Interviewer: What is the target?

Designer: A Burkholderia protein containing a phage tail assembly chaperone-like domain; our sequence may be just one domain of it. The site spans an exposed strand, neighbouring loops and helices, and mixes hydrophobic patches with several arginines.

Interviewer: The target sequence is: MGQKYAEIDETRRIVAFYDDAFHSNSAIPPGAIKISDREHRALLEGQSQGKCMALCEDGRPTFIEHRARSEEEITVEVLRKRTRLLEQTDGIVARHRDQVDEGIETTLSDSKFRALLAYRRELRDLTKQHGFPNVQWPESPL

The starting design, an 87-residue minibinder, is: MIIEFEIDGITISFDDELPYNPNLTVRKGDYMNQLFAYKDDFSQERKVFFEDREFVLVNDFGDYVLIIKRGDDVKTLKLENGEARFV

Structure prediction before any mutation:
Amino acid sequence: MGQKYAEIDETRRIVAFYDDAFHSNSAIPPGAIKISDREHRALLEGQSQGKCMALCEDGRPTFIEHRARSEEEITVEVLRKRTRLLEQTDGIVARHRDQVDEGIETTLSDSKFRALLAYRRELRDLTKQHGFPNVQWPESPL
Amino acid sequence: MIIEFEIDGITISFDDELPYNPNLTVRKGDYMNQLFAYKDDFSQERKVFFEDREFVLVNDFGDYVLIIKRGDDVKTLKLENGEARFV
């Protein structure tokens, strides 16, 4: 059995384990912390019970409460995803409108283009959903 | 759900049965690395290295995508309905 390592995120939660036994050519991230086999087993047991794995300020493994996201935090992430999805389709809308203005055959059918516009409208209206910020994401017609 | 498949002798499994702690296991023989993608971190992207590959797990509001990078070779898979599907 080789040395176990735990990688942590910026909030000190454990996000990965690396095992260097019977080495492959895997890189172990420079911020990963050595942990014992006993610590690794204890962490996996707690994780299987739904506990959140972390490192204490003293550098040893522990369990913490799962971070409950506030409605404000969820809202920020919903709006970021909405922006990304709208941006991903901006060029497709522009292409269709250019093709119509030139009088050439469009890449999207009229029905597919109308579905895309409806999808974008649903994205713009996410904040109006009854359960916002817990939204139902519309499905892209593309 | 539990999804398992193999690429070039590497076994990849995704386990999303726990309410908070989905995990990706990447294994070859007795050697394995694990990655944890906490469900309460919307739009998160987590990665683990294994051999000459980078495995990137994206949690996009419960839609999981796995991206496997080996130099310039990029494979993207959707993890849904008990299957890993190339896209």

How do they meet?

Designer: Binder Q34 and F36 pair backbone to backbone with target F17 and V15. The binder loop around D40 faces target R13 and R69, while binder D60 and F61 rest against the helix bearing K81. All structures and outcomes here are computed, so they are plausible predictions that no measurement has verified.

Interviewer: What's the binding outcome of Y31H?

Designer: A predicted improvement, so this becomes the working design. The tyrosine, on a binder strand, lies against target D19, A21 and S24. Histidine still touches D19 and A21, and hydrogen bonds to S24, S26 and the D19 backbone. Its smaller ring, with nitrogens that can donate or accept hydrogen bonds, may suit this polar patch better.

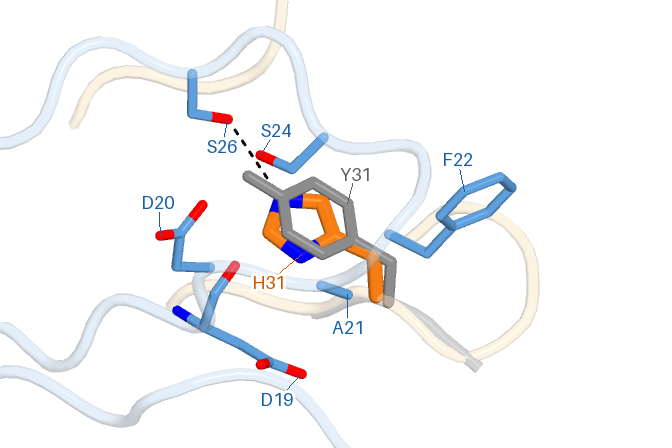
Y31H beside target D19, A21, S24 and S26, with the old side chain gray, the new one orange and target residues blue. Dashes in these pictures mark polar contacts in a single prediction; the discussion ignores those that don't recur across predictions.

Interviewer: How does F61Y compare with the working design in affinity?

Designer: The prediction matches it closely, so F61 stays. This loop phenylalanine nestles among target E77, V78, K81 and W137. Tyrosine instead meets V76, E77 and R80, and the binder loop around D40 loses bonds to target R69. The contacts rearrange without a net gain.

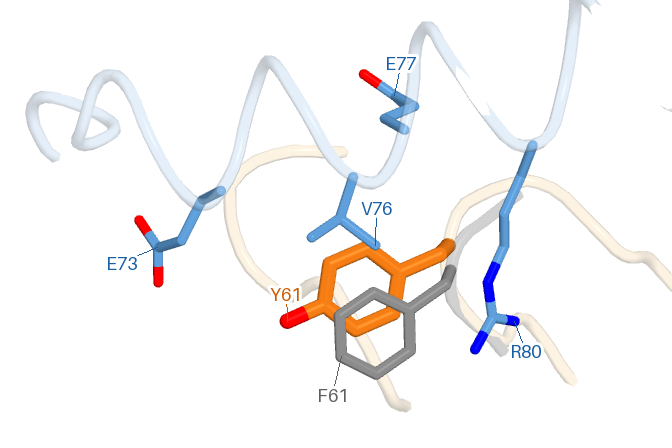
F61Y near target V76, E77 and R80, with the old binder laid onto the new pose.

Interviewer: If we introduce L35A and F36S together, should we expect an improvement?

Designer: No, expect a steep decline. Both sit on the binder's pairing strand. Position 35 only grazes the target either way, but F36 lies against target V15, F17, Q47 and M53. Serine keeps the backbone pairing and hydrogen bonds to Q47, yet gives up that hydrophobic contact. This is the likely cost, although L35A could contribute.

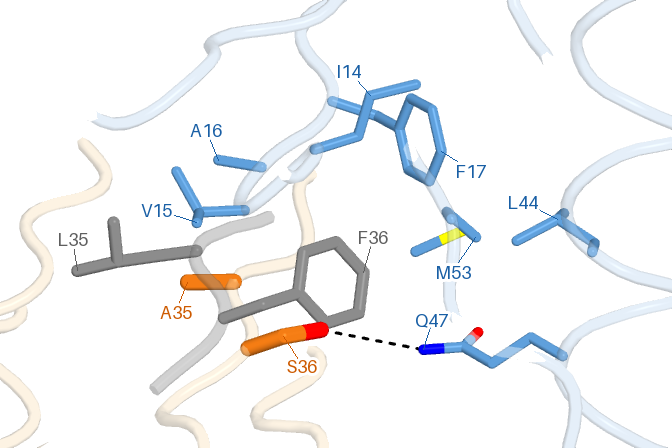
L35A and F36S near target V15, F17, Q47 and M53.

Interviewer: Would R46I make a stronger or weaker candidate?

Designer: Much weaker, the model suggests. From a binder strand, R46 forms a salt bridge with target D9 and leans on V15, despite the like charge of R13 nearby. The isoleucine variant cannot be placed reliably on the target. Losing arginine's reach and charge is a plausible cause.

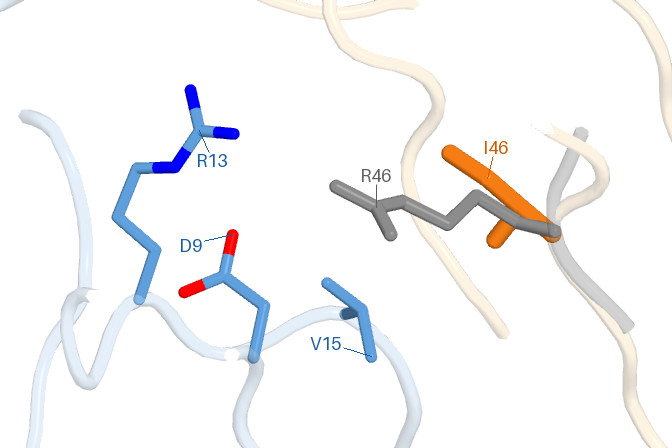
R46I near target D9, R13 and V15, with the variant laid onto the earlier design's pose.

Interviewer: Evaluate F50S with E51Y against the working design.

Designer: The pair is predicted to match it, and neither is kept. Binder F50, at a strand's end, only brushes target S26, and E51 bonds to S26 through its backbone. The replacements skim target S24 and N25, and binder F49 loses its hold on Y18. The side chains at 50 and 51 seem peripheral.

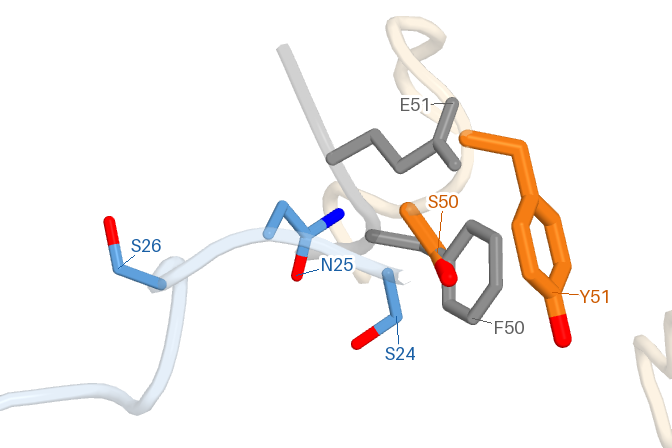
F50S and E51Y near target S24, N25 and S26.

Interviewer: What does D41Q do to binding?

Designer: No meaningful shift is predicted, so D41 remains. This loop aspartate forms salt bridges with target R13 and R69, which neutral glutamine hardly reaches. Those bridges appear dispensable, perhaps because binder D40 also engages both arginines.

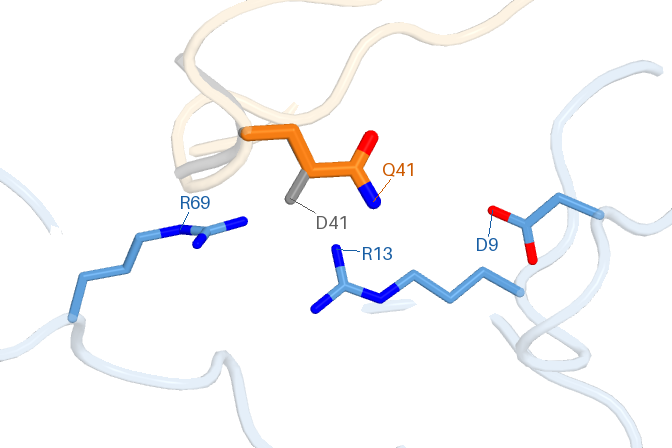
D41Q near target D9, R13 and R69.

Interviewer: How does N21L with V48L compare with the working design?

Designer: It comes out level in the prediction, and we keep neither. Leucine at binder loop position 21 gives up hydrogen bonds to target Q47 but still rests against it. At strand position 48, leucine contacts target Y18 as valine does. Retaining contact may be enough at both places.

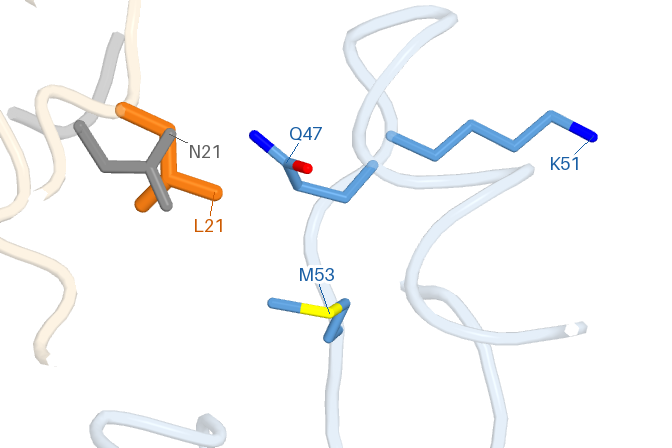
N21L near target Q47, K51 and M53.

Interviewer: Should we expect N33W to improve the binder?

Designer: No, expect a large drop. On the pairing strand, N33 touches target Y18 and hydrogen bonds to the D19 backbone. Tryptophan contacts Y18 and F22 but loses that bond, and binder F49 comes away from Y18. The bulky ring probably disrupts a fit that suits a small polar side chain.

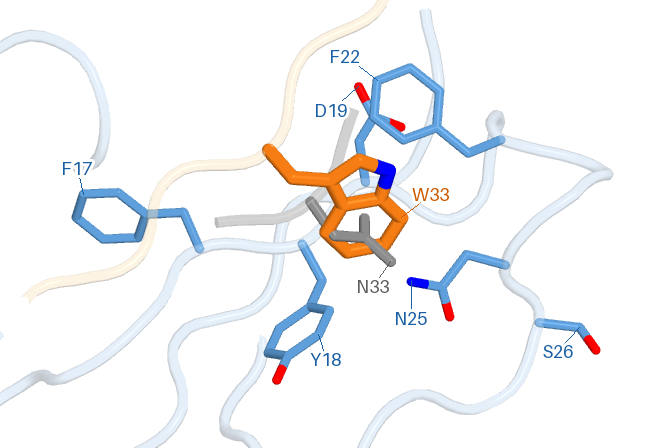
N33W near target Y18, D19 and F22.

Interviewer: Is V26I with H31Y a stronger or weaker candidate?

Designer: Far weaker, by the prediction. Binder strand position 26 has no lasting target contact with either residue. Tyrosine at 31 trades histidine's hydrogen bonds for contact with target F22, and binder N33 loses its bond to D19. That fits a preference for histidine, but the starting design also has Y31 and places it differently, so V26I may share responsibility.

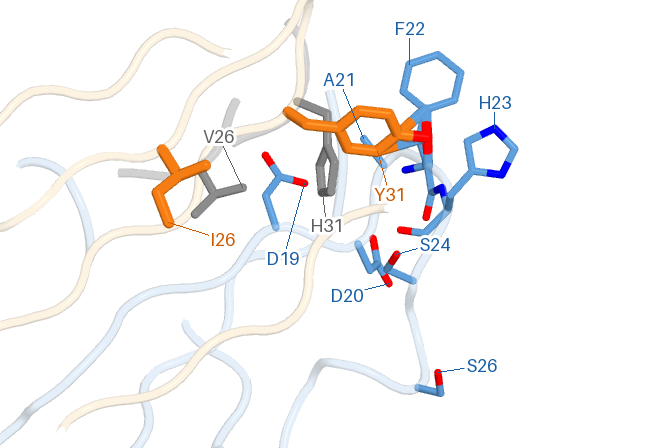
V26I and H31Y, with target D19, A21, F22, S24 and S26 drawn.

Interviewer: How do D40E and F42L together affect the binder?

Designer: They probably outperform the working design, and both join H31 in it. In this binder loop, glutamate keeps aspartate's salt bridge to target R13 and its bonds with R67 and R69, while adding a hydrogen bond to H66. Leucine keeps phenylalanine's contacts with R69 and I74 and also touches E77. The longer acid may fit this basic patch better, but neither mutation can be credited alone.

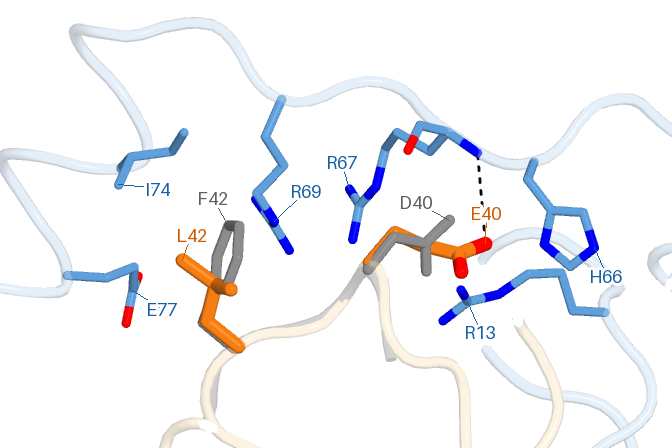
D40E and F42L near target R13, H66, R67, R69, I74 and E77.

Interviewer: What's the binding outcome of L42P?

Designer: Essentially no predicted change, so L42 stays. Proline leaves target R69, I74 and E77 for E73. Binder E40 and D41 lose bonds to R69, while E40 gains one to R67 and D60 pairs with R80. The new contacts may offset the losses.

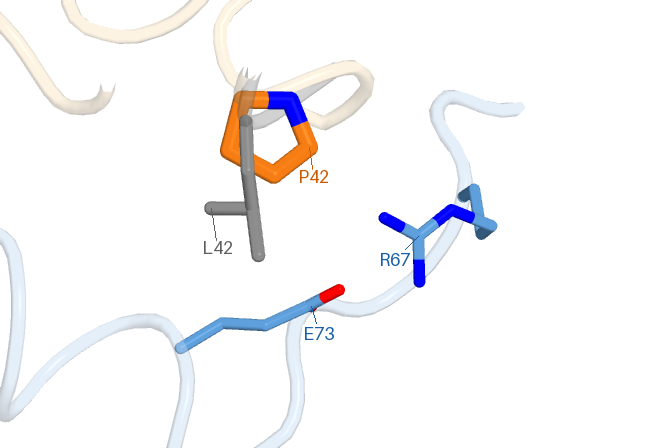
L42P near target R67 and E73, with the old binder laid onto the new pose.

Interviewer: How does V48I compare in affinity?

Designer: Its predicted affinity is close to the working design's, and V48 remains. Isoleucine keeps the contact with target Y18 and also reaches A16, without evident benefit. Valine, leucine and isoleucine all seem acceptable on this binder strand.

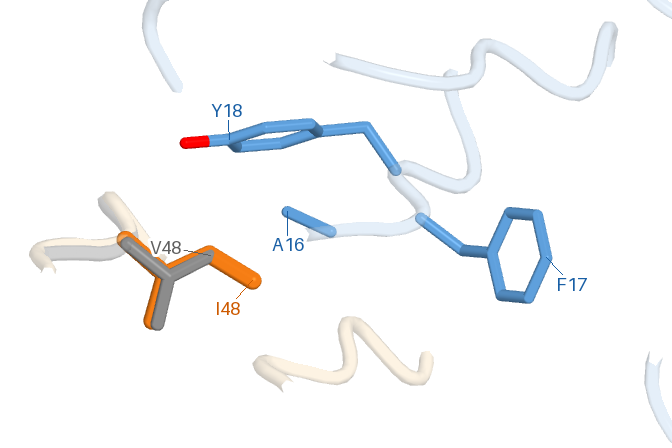
V48I near target A16, F17 and Y18.

Interviewer: If we introduce Y38M and E51H, should the binder improve?

Designer: No, expect little change; neither carries forward. Binder Y38, in a loop, touches target R13, C52 and H66 and hydrogen bonds to the I14 backbone. Methionine retains only the R13 contact, and H51 loses the backbone bond to target S26. The contacts don't explain why so much can go at no apparent cost.

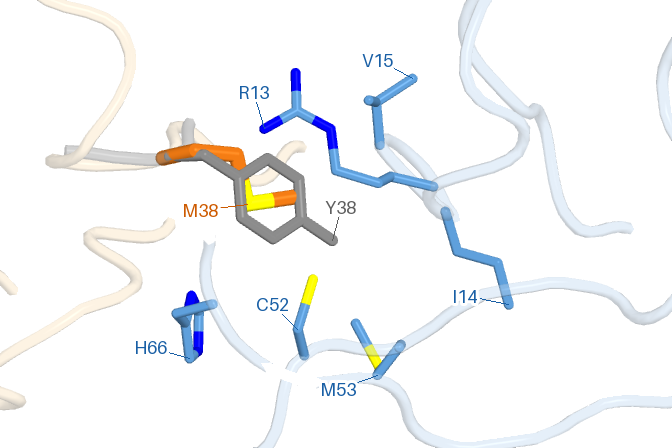
Y38M near target R13, I14, C52 and H66.

Interviewer: Would N21L alone be stronger or weaker?

Designer: Neither; it is modelled as equivalent, so N21 stays. Leucine loses the hydrogen bond to the target K51 backbone but remains against Q47, while binder Y38 gains a bond to the M53 backbone. As in the earlier paired design, asparagine's hydrogen bonding seems optional here.

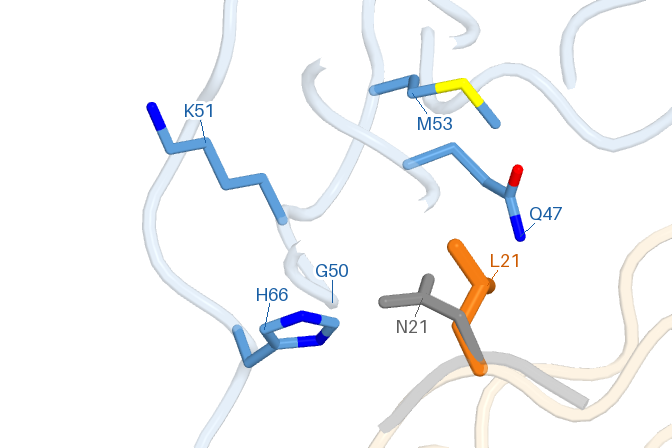
N21L near target Q47, G50 and K51.

Interviewer: Evaluate E40L against the working design.

Designer: It is predicted to fall far below it. Binder E40 links target R13, H66, R67 and R69. Leucine's side chain can form neither salt bridges nor hydrogen bonds, and the model finds no dependable bound arrangement. A hydrophobic group probably cannot replace the acid here.

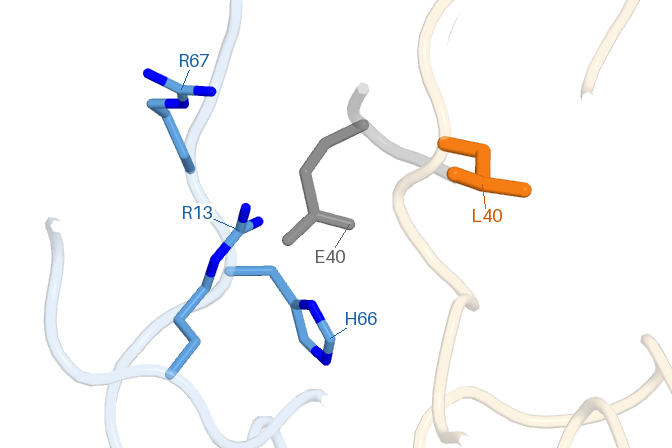
E40L near target R13, H66 and R67, with the variant laid onto the earlier design's pose.

Interviewer: What does D63G do to binding?

Designer: Nothing appreciable is predicted, and D63 stays. This aspartate, on a binder strand, only grazes target K81, and glycine makes no consistent contact. Binder D60 already pairs with K81, which may make another acid redundant.

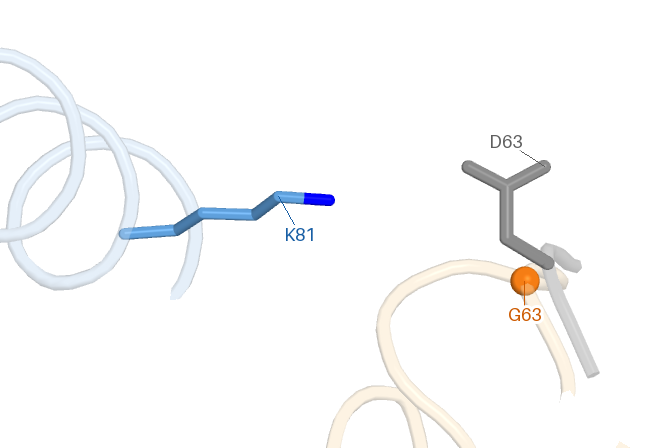
D63G near target K81.

Interviewer: How does E40K compare with the working design?

Designer: It falls far short in the prediction, with no reliable placement on the target. Lysine would put a positive charge where glutamate bridges to target R13, close to R67 and R69. Repulsion is plausible, but neutral leucine also fares badly, so losing the acid may be reason enough.

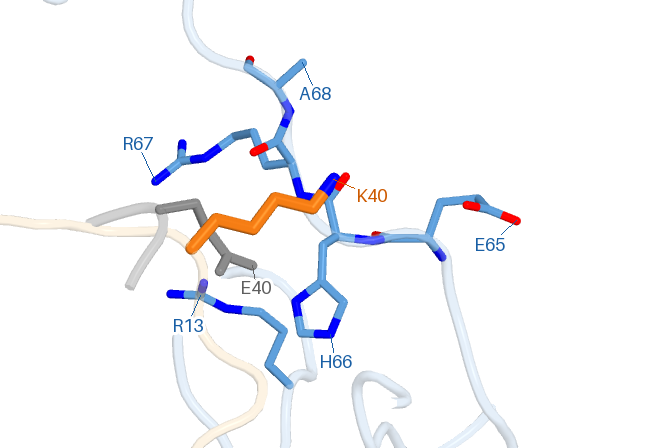
E40K near target R13, H66 and R67, with the variant laid onto the earlier design's pose.

Interviewer: Which design is best overall?

Designer: The one carrying Y31H, D40E and F42L. It is predicted to be far better than the start, with a confidently modelled interface. Its sequence is: MIIEFEIDGITISFDDELPYNPNLTVRKGDHMNQLFAYKEDLSQERKVFFEDREFVLVNDFGDYVLIIKRGDDVKTLKLENGEARFV

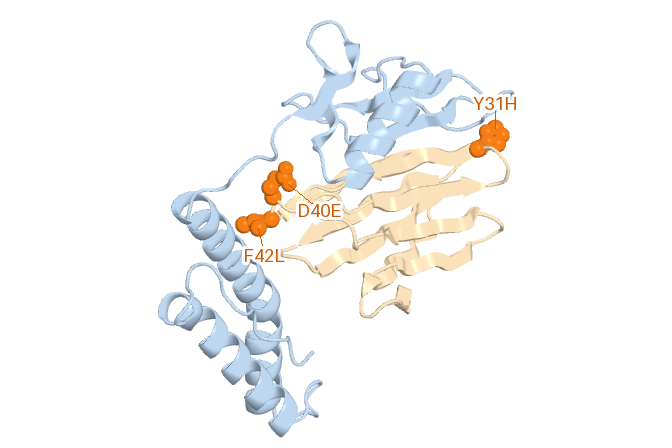
The final complex, with the target pale blue, the binder pale orange and side chains that differ from the start as orange spheres.

Interviewer: So what does this target want from a binder?

Designer: The predictions favor a strand paired with target V15 and F17, with a large hydrophobic side chain, probably best kept as F36, lying against them and M53. They favor a small polar residue at binder 33 to reach the D19 backbone. Histidine is preferred to tyrosine at 31, although its hydrogen bonds do not persist in the final model.

They also favor an acid at binder 40 facing target R13, with glutamate alongside L42 the best combination seen, and arginine at 46 opposite D9. Binder 21, 38, 41, 42, 48, 50, 51, 61 and 63 tolerate the substitutions tried, some only in pairs.

The changes to avoid, according to the predictions, are leucine or lysine at 40, isoleucine at 46, tryptophan at 33, shrinking 35 and 36 together, and combining V26I with tyrosine at 31.